# A nanobody against a LytR/AlgR family response regulator

The target is a DNA-binding LytR/AlgR family response regulator from Novosphingobium.

Target sequence: MIVEDEFLVALQLEDIILDCGYEVVATVPDMASCSAICDAPAVALVDLNLRDGPTGPLIAKMLSERYGTRIIYVTANSGQIGDPAETALGVVHKPFSRAAIEDAIAYALDETRTLRRPFELQQIEQVAFARVA

Starting nanobody, numbered sequentially along the chain: QVKLQESGGGLVQPGGSLRLSCASSVPLSGINVMGWYRQAPGKQRELVAGITRGRRTRYADSVKGRFTISRDDAKNTVFLQMNSLTTEDTAVYYCNALLITETSEDLYWGQGTQVTVSS

In silico complex, binder last:
């Protein structure tokens, strides 16, 4: 699932997901559009700043709580996450590369939990210390 | 900086056809997504169609089956073929482009071209 209100950005994300051989079950620009979702998405890419305000965090929490959806935040401003969704996996910073999105989705869809965390999928509220292992 | 120039607008009768062109100042291979939007008087700008560099397309429901977006990379041009036009298709049509680099996510807009459907 994609949560993004810029149509051309959303279409770019769809192109990446479809090229990986995955399915896009929904693309929504705001909270109001989320009520029309018919299928529980396994993974959602969520922008924090939407046209109806900073509703991305609320959408992510709703998807997490209602469907157990694994959340990848895709945003220019990770400071706006606030209290992250329980199933949130991390942040891909905008501007995103194709590889960053591909790697994040593969990581999120890996039910065996054997893939390493991609470099560009940052941990939420990462400690400000200089080491990352 | 990307410059976009629309052409092909004009006056057409209901049921007619027009083909819009959008010429890009840079190779289309460097542009992630190209799109067409339109704005009728007193209305908000709305998506008409989009095409990715991989040639995946998306259409507004109101134009599906009537409009076709395409790209010609050799001419650095994106086209919108508009068939079975109605008066509700009357608007200024804008081309736009999305470029994503390591440091920026930029949208570029053309100047627009008027399409008028009137008997």
């Amino acid at each position: 699932m994609i949560v993004e209100d810029e149509f051309l950005v959303a279409l770019q994300l769809e192109d990446i997901i479809l090229d990986c051989g995955y399915e896009v079950v929904a693309t929504v620009p705001d909270m109001a559009s989320c009520s029309a979702i018919c299928d529980a998405p396994a993974v959602a890419l969520v922008d924090l700043n939407l046209r109806d305000g900073p509703t991305g965090p609320l959408i992510a929490k709703m998807l997490s709580e209602r469907y157990g959806t694994r959340i990848i935040y895709v945003t220019a401003n990770s400071g706006q996450i606030g209290d992250p969704a329980e199933t949130a996996l991390g942040v891909v910073h905008k501007p995103f590369s194709r590889a960053a999105i591909e790697d994040a989705i593969a990581y999120a869809l890996d039910e065996t939990r054997t893939l390493r965390r991609p470099f560009e999928l940052q941990q939420i509220e990462q400690v400000a210390f200089a080491r990352v292992a | 900086q990307v410059k976009l120039q629309e052409s092909g607008g004009g006056l057409v009768q209901p049921g007619g056809s027009l083909r819009l062109s959008c010429a890009s100042s840079v190779p289309l291979s460097g542009i992630n997504v190209m799109g067409w939007y339109r704005q009728a008087p007193g209305k908000q700008r709305e998506l008409v169609a989009g095409i990715t560099r991989g040639r995946r397309t998306r259409y507004a429901d109101s134009v599906k089956g009537r409009f076709t977006i395409s790209r010609d990379d050799a001419k650095n041009t994106v086209f919108l073929q508009m068939n079975s036009l109605t008066t509700e298709d009357t608007a200024v049509y804008y081309c736009n482009a999305l470029l994503i680099t390591e440091t920026s996510e930029d949208l570029y807009w053309g100047q627009g071209t008027q399409v008028t459907v009137s008997s």

Every structure and binding outcome described here comes from computation, and none has been measured.

## CDR3 and the target's loop at P95

I100L in the binder likely gives a poorer binder than the starting design. I100, in CDR3, rests against P95 and F96 of a target loop. Leucine keeps only F96, and binder L107 also loses its contact with target L8. The two side chains are the same size, so the difference probably lies in shape: isoleucine branches closer to the backbone.

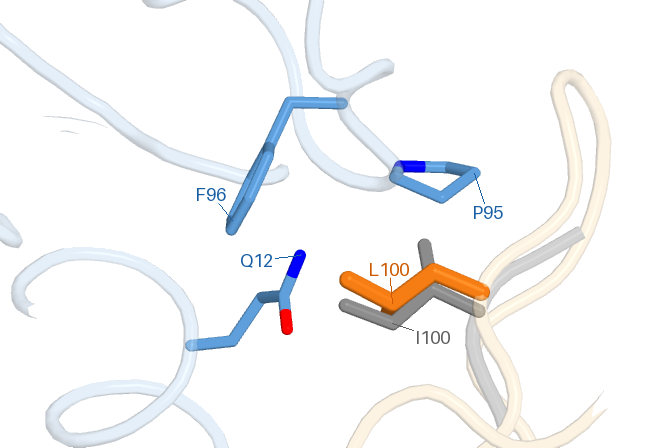
I100L beside target Q12, P95 and F96, with the old side chain gray, the new one orange and target residues blue. Throughout, dashed lines are the polar contacts of just the one model drawn; the description keeps to bonds found in a majority of the models.

With T103W, predicted binding holds steady. Threonine at this CDR3 position only grazes target P95, and the much larger tryptophan does no more. The added ring apparently finds no surface to cover, and the starting design is kept.

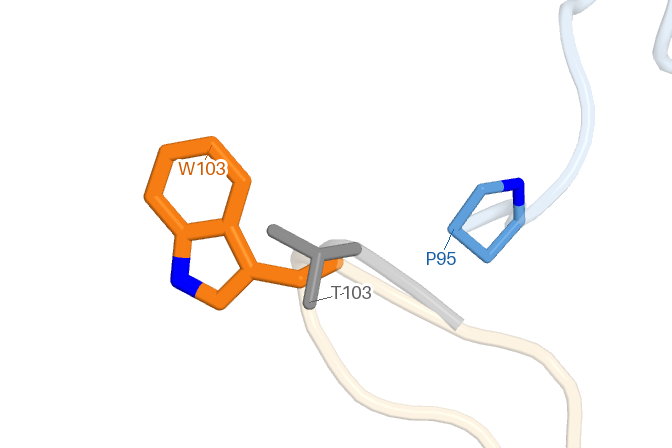
T103W near target P95.

## CDR2 and the target's helical face

If R56Y is made, the binder is predicted to bind better. In CDR2, R56 lies against target D15 and L18 and forms salt bridges with D15 and D19. Tyrosine gives up those bridges but contacts target L11, E14, D15 and L18, with a hydrogen bond to E14. This surface mixes leucines with acids, and probably suits a ring that covers nonpolar atoms while offering a polar hydroxyl. The variant becomes the best design so far.

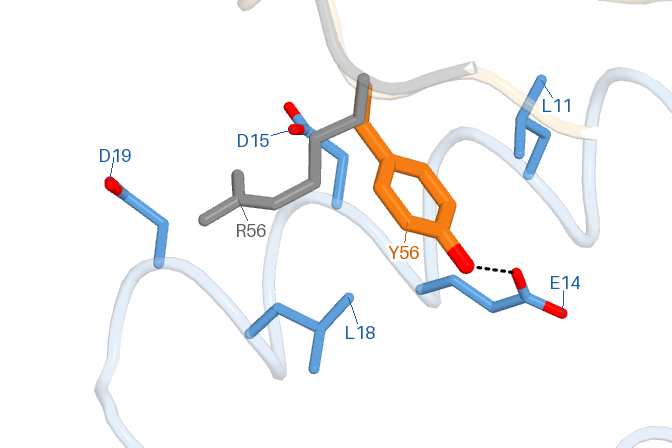
R56Y with target L11, E14, D15, L18 and D19.

There is reason to expect that G54S makes binding neither stronger nor weaker. Glycine in CDR2 hardly reaches target D15, whereas serine forms a hydrogen bond to it. The new bond may merely replace those that both groups would make with water. The edit is not carried forward.

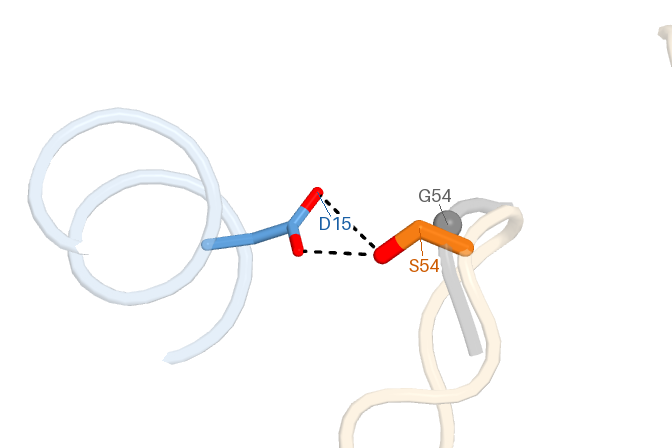
G54S beside target D15.

V33A/Y56G renders the binder less sticky toward the target in the prediction. V33, in CDR1, touches target L8, L11 and Q12, of which alanine keeps only L8. Glycine at 56 loses the ring's packing and its hydrogen bond to target E14, and binder R58 loses target L11. Thinner coverage of the helical face is a plausible cause, although the two edits cannot be judged separately.

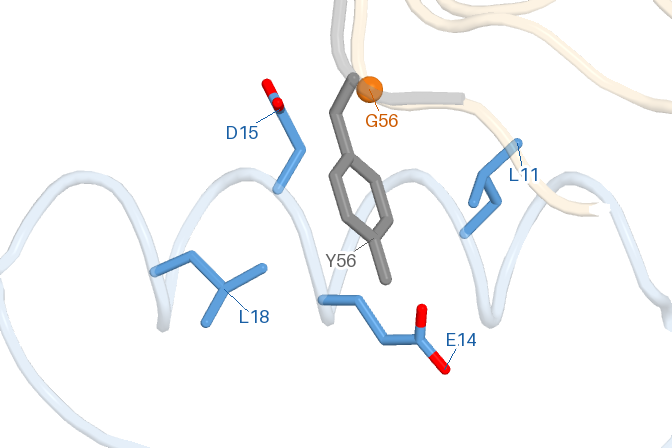
Y56G with target L11, E14, D15 and L18.

## The CDR1 and CDR3 side of the interface

I100W likely makes a far poorer binder than the best design so far, which still carries only R56Y. Isoleucine sits against target P95 and F96, but the tryptophan variant cannot be placed reliably, so its contacts are unknown. Taken with I100L, this suggests that the site needs a particular shape as well as a nonpolar side chain.

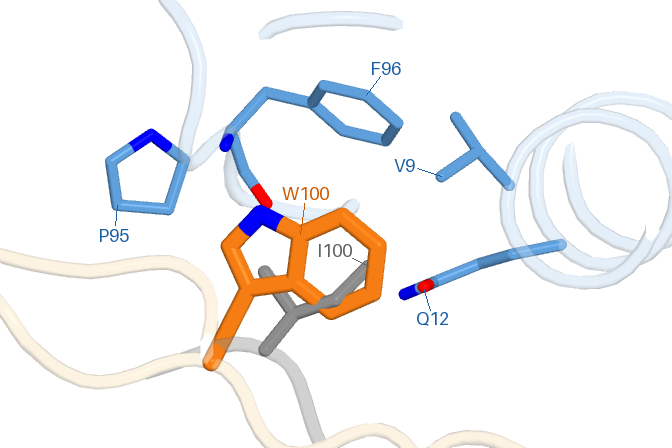
I100W with target V9, Q12, P95 and F96.

With G35F/L107H, modelled binding weakens sharply. Both original residues lie by target L8: G35 of CDR1 brushes it, and L107 of CDR3 packs against it. No dependable complex emerges for the variant. Phenylalanine may crowd a space that glycine leaves open, or the more polar histidine may be a poor substitute for leucine.

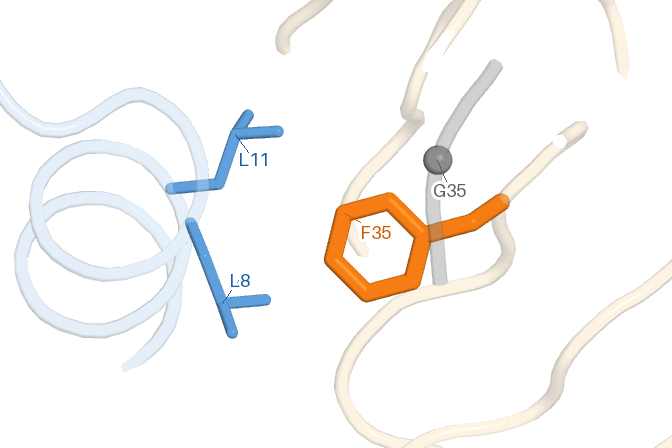
G35F near target L8 and L11.

If L107Q is made, the binder is expected to bind worse. Glutamine trades leucine's contact with target L8 for a hydrogen bond to target E6, and binder E105 loses its salt bridge to target K94. Binder N32 and I100 gain contacts with target Q12, and a backbone hydrogen bond links binder G54 to target D15. These gains do not compensate, perhaps because a polar amide is costly to remove from water.

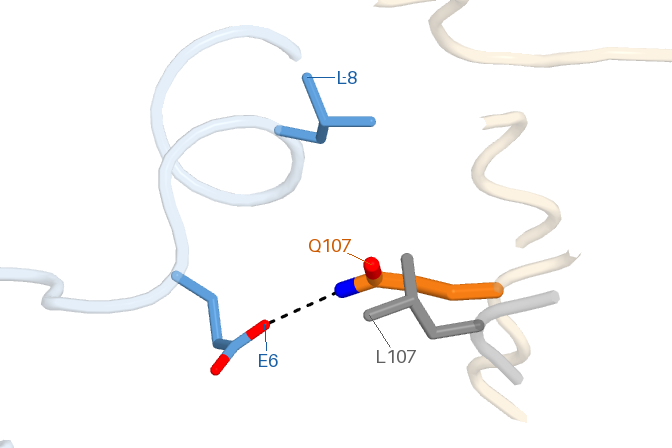
L107Q with target E6 and L8.

L98D/S104D can be expected to make binding much weaker. In CDR3, L98 covers target L8 and V9, while S104 only skims target P95. The variant's position on the target is uncertain. Placing a carboxylate against two nonpolar side chains seems the likelier problem, though both new charges could also be repelled by the target's acidic residues.

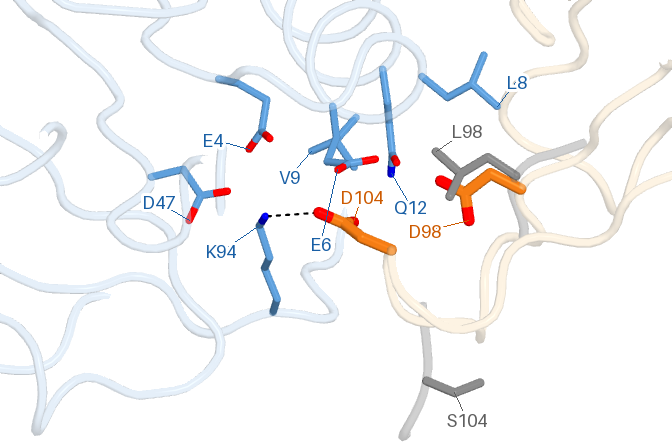
L98D/S104D with target E4, E6, L8, V9, Q12, D47 and K94.

V33L is predicted to leave the binder far less sticky toward the target. Valine fits among target L8, L11 and Q12, and leucine yields no trustworthy bound arrangement. Since the edit adds just one carbon and stays nonpolar, the likely inference is that this position has little room for a longer side chain.

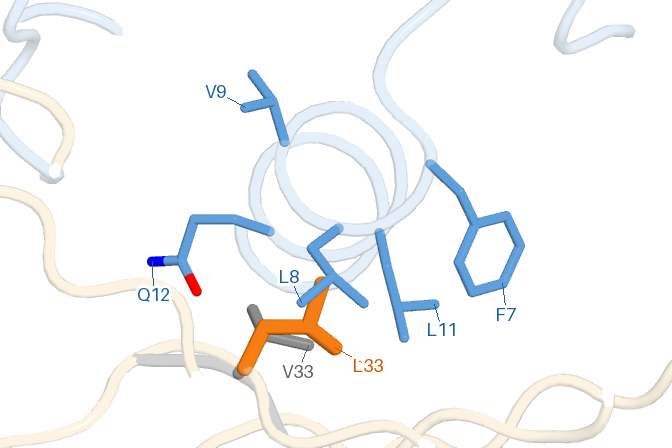
V33L laid onto the earlier design's pose, with target F7, L8, V9, L11 and Q12.

N32T/E105M likely gives a better binder than the best design so far. In CDR1, threonine settles against target Q12, which asparagine scarcely reaches. In CDR3, E105 touches target V9 and pairs with the charge of K94, whereas methionine lies across V9, K94, P95 and F96. Binder I100 loses target P95, and binder L107 loses target L8. Broader nonpolar packing may outweigh the lost salt bridge, but either edit could account for the gain. Both are carried forward with R56Y.

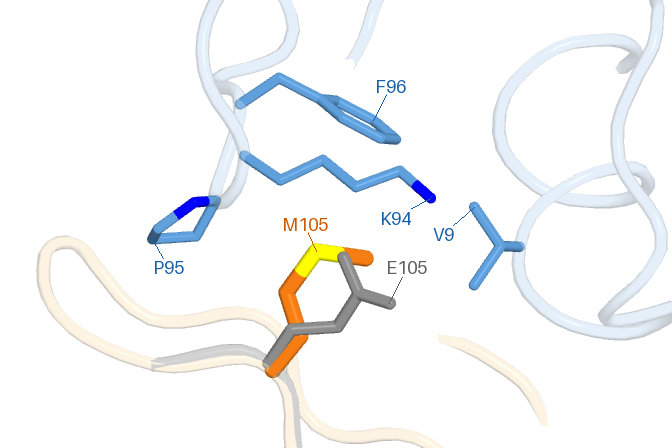
E105M with target V9, K94, P95 and F96.

## CDR2 together with the other loops

With M34L/Y56S, computed binding weakens. Position 34 in CDR1 has only a glancing contact with target L8, whether methionine or leucine. Serine at 56 touches target D15 and hydrogen-bonds to it, but surrenders the tyrosine's contacts with L11, E14 and L18. The contacts point to the missing ring, although an effect of M34L on the binder's own fold cannot be excluded.

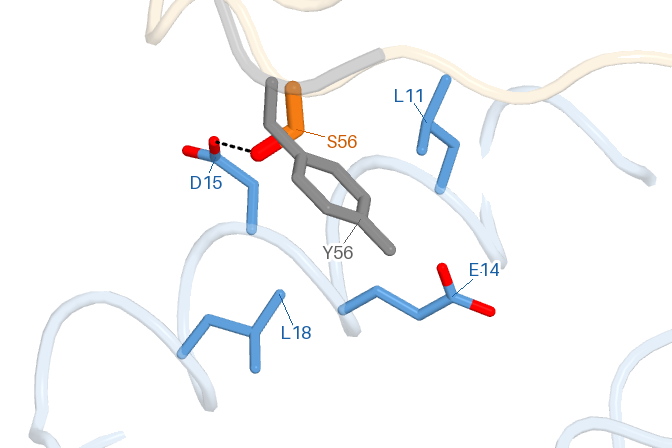
Y56S with target L11, E14, D15 and L18.

If G50S/M105F is made, the binder is predicted to bind far worse. G50 in CDR2 lies just within reach of target F7 and L11, and M105 spans target V9, K94, P95 and F96. The variant has no reliable placement to inspect. A rigid ring may fail to follow the surface as methionine does, or serine may need more space than position 50 allows.

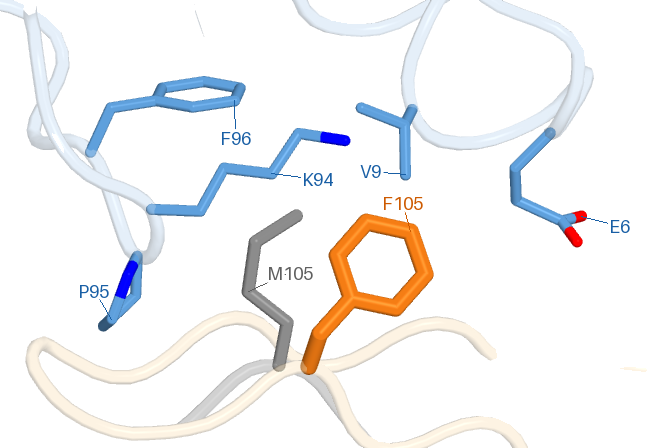
M105F laid onto the earlier design's pose, with target E6, V9, K94, P95 and F96.

There is reason to expect that V33S/R58K makes binding stronger. Serine gives up valine's contacts with target L11 and Q12, but stays against L8 and hydrogen-bonds to its backbone. In CDR2, lysine retains arginine's contacts with target F7 and L11 and its salt bridge to E14, and now also packs against E14. A small hydroxyl may suit the tight site at 33, and lysine may fit more closely, though neither is tested alone. Both edits join the best design so far.

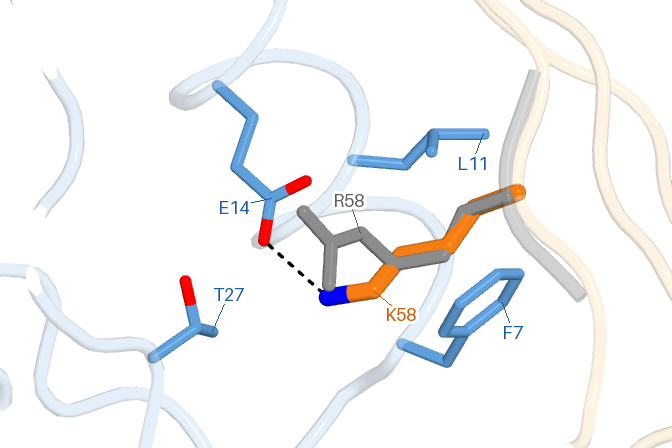
R58K with target F7, L11, E14 and T27.

T52M/Y56H renders the modelled binder much less sticky. T52 in CDR2 touches target L11 and D15 and hydrogen-bonds to D15; methionine adds a contact with Q12 but loses that bond. Histidine at 56 keeps target L11, D15 and L18 while losing E14 altogether, and binder K58 comes away from target L11. The loss of hydrogen bonds to both acids may explain why the remaining packing is not enough.

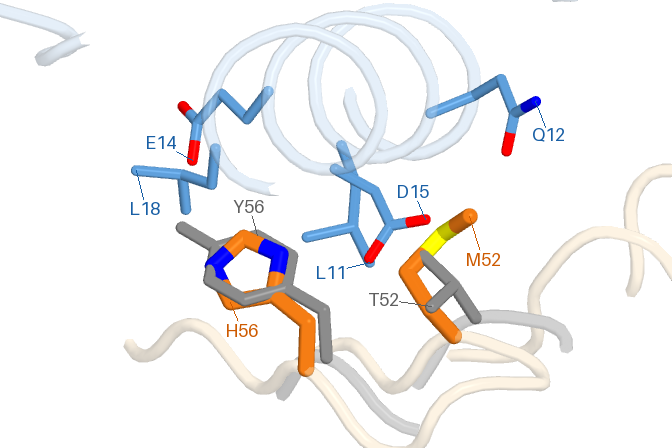
T52M/Y56H with target L11, Q12, E14, D15 and L18.

T52L/L107A likely produces a far poorer binder than the best design so far. Leucine lacks the hydroxyl that threonine can offer target D15, and alanine shortens L107, which by now rests against target E6. The new contacts cannot be established, so either change, or both, could be responsible.

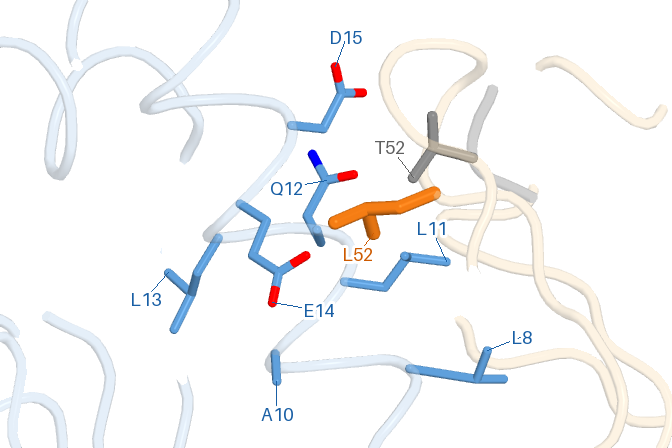
T52L laid onto the earlier design's pose, with target residues including L8, L11, Q12, E14 and D15.

With T32Y/S104D, predicted binding weakens greatly. Tyrosine touches target Q12 as threonine does, and aspartate, like serine, only skims target P95. Binder I100 loses target F96, while binder L107 regains target L8. These modest shifts do not explain so large a drop. S104D appears in both this variant and L98D/S104D, which makes its charge suspect without isolating it.

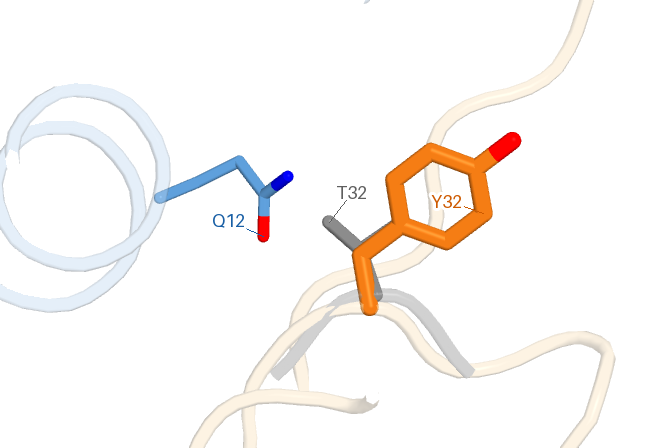
T32Y beside target Q12.

If G50A/T52L is made, the binder is expected to bind far worse. Alanine adds a methyl group close to target F7 and L11, and leucine replaces the threonine that hydrogen-bonds to target D15. No credible bound structure results. Every variant that enlarges position 50 or 52 fares badly, consistent with a close fit here, though each carries a second edit.

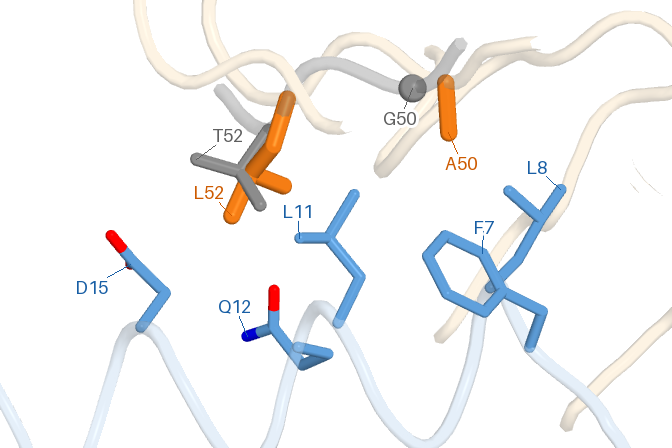
G50A/T52L with target F7, L8, L11, Q12 and D15.

## The whole interface

The best design overall carries N32T/V33S/R56Y/R58K/E105M. It is predicted to bind far better than the starting nanobody, and its interface is modelled with confidence.

Final sequence: QVKLQESGGGLVQPGGSLRLSCASSVPLSGITSMGWYRQAPGKQRELVAGITRGRYTKYADSVKGRFTISRDDAKNTVFLQMNSLTTEDTAVYYCNALLITETSMDLYWGQGTQVTVSS

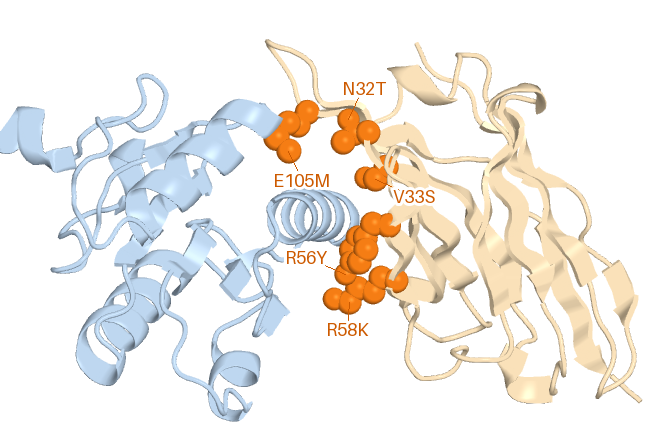
The final complex, with the target pale blue, the binder pale orange and side chains that differ from the start as orange spheres.

On the target's helical face, the predictions favor side chains that combine packing with a polar bond. The clearest case is binder Y56, the only improvement made by a single edit, which covers target L11 and L18 and bonds to E14. Beside it, binder T52 bonds to target D15, K58 pairs with target E14, and framework L47 rests on target F7. In CDR1, the favored design uses small hydroxyl residues, with T32 against target Q12 and S33 at the backbone of target L8.

In CDR3, the predictions favor nonpolar, nonaromatic side chains: L98 on target L8 and V9, I100 on target F96, M105 across target V9, K94 and P95, and leucine rather than glutamine at 107. They disfavor leucine at binder position 33 and leucine or tryptophan at 100. Paired edits also argue, less firmly, against enlarging G35, G50 or T52, replacing Y56, or putting aspartate at 98 or 104.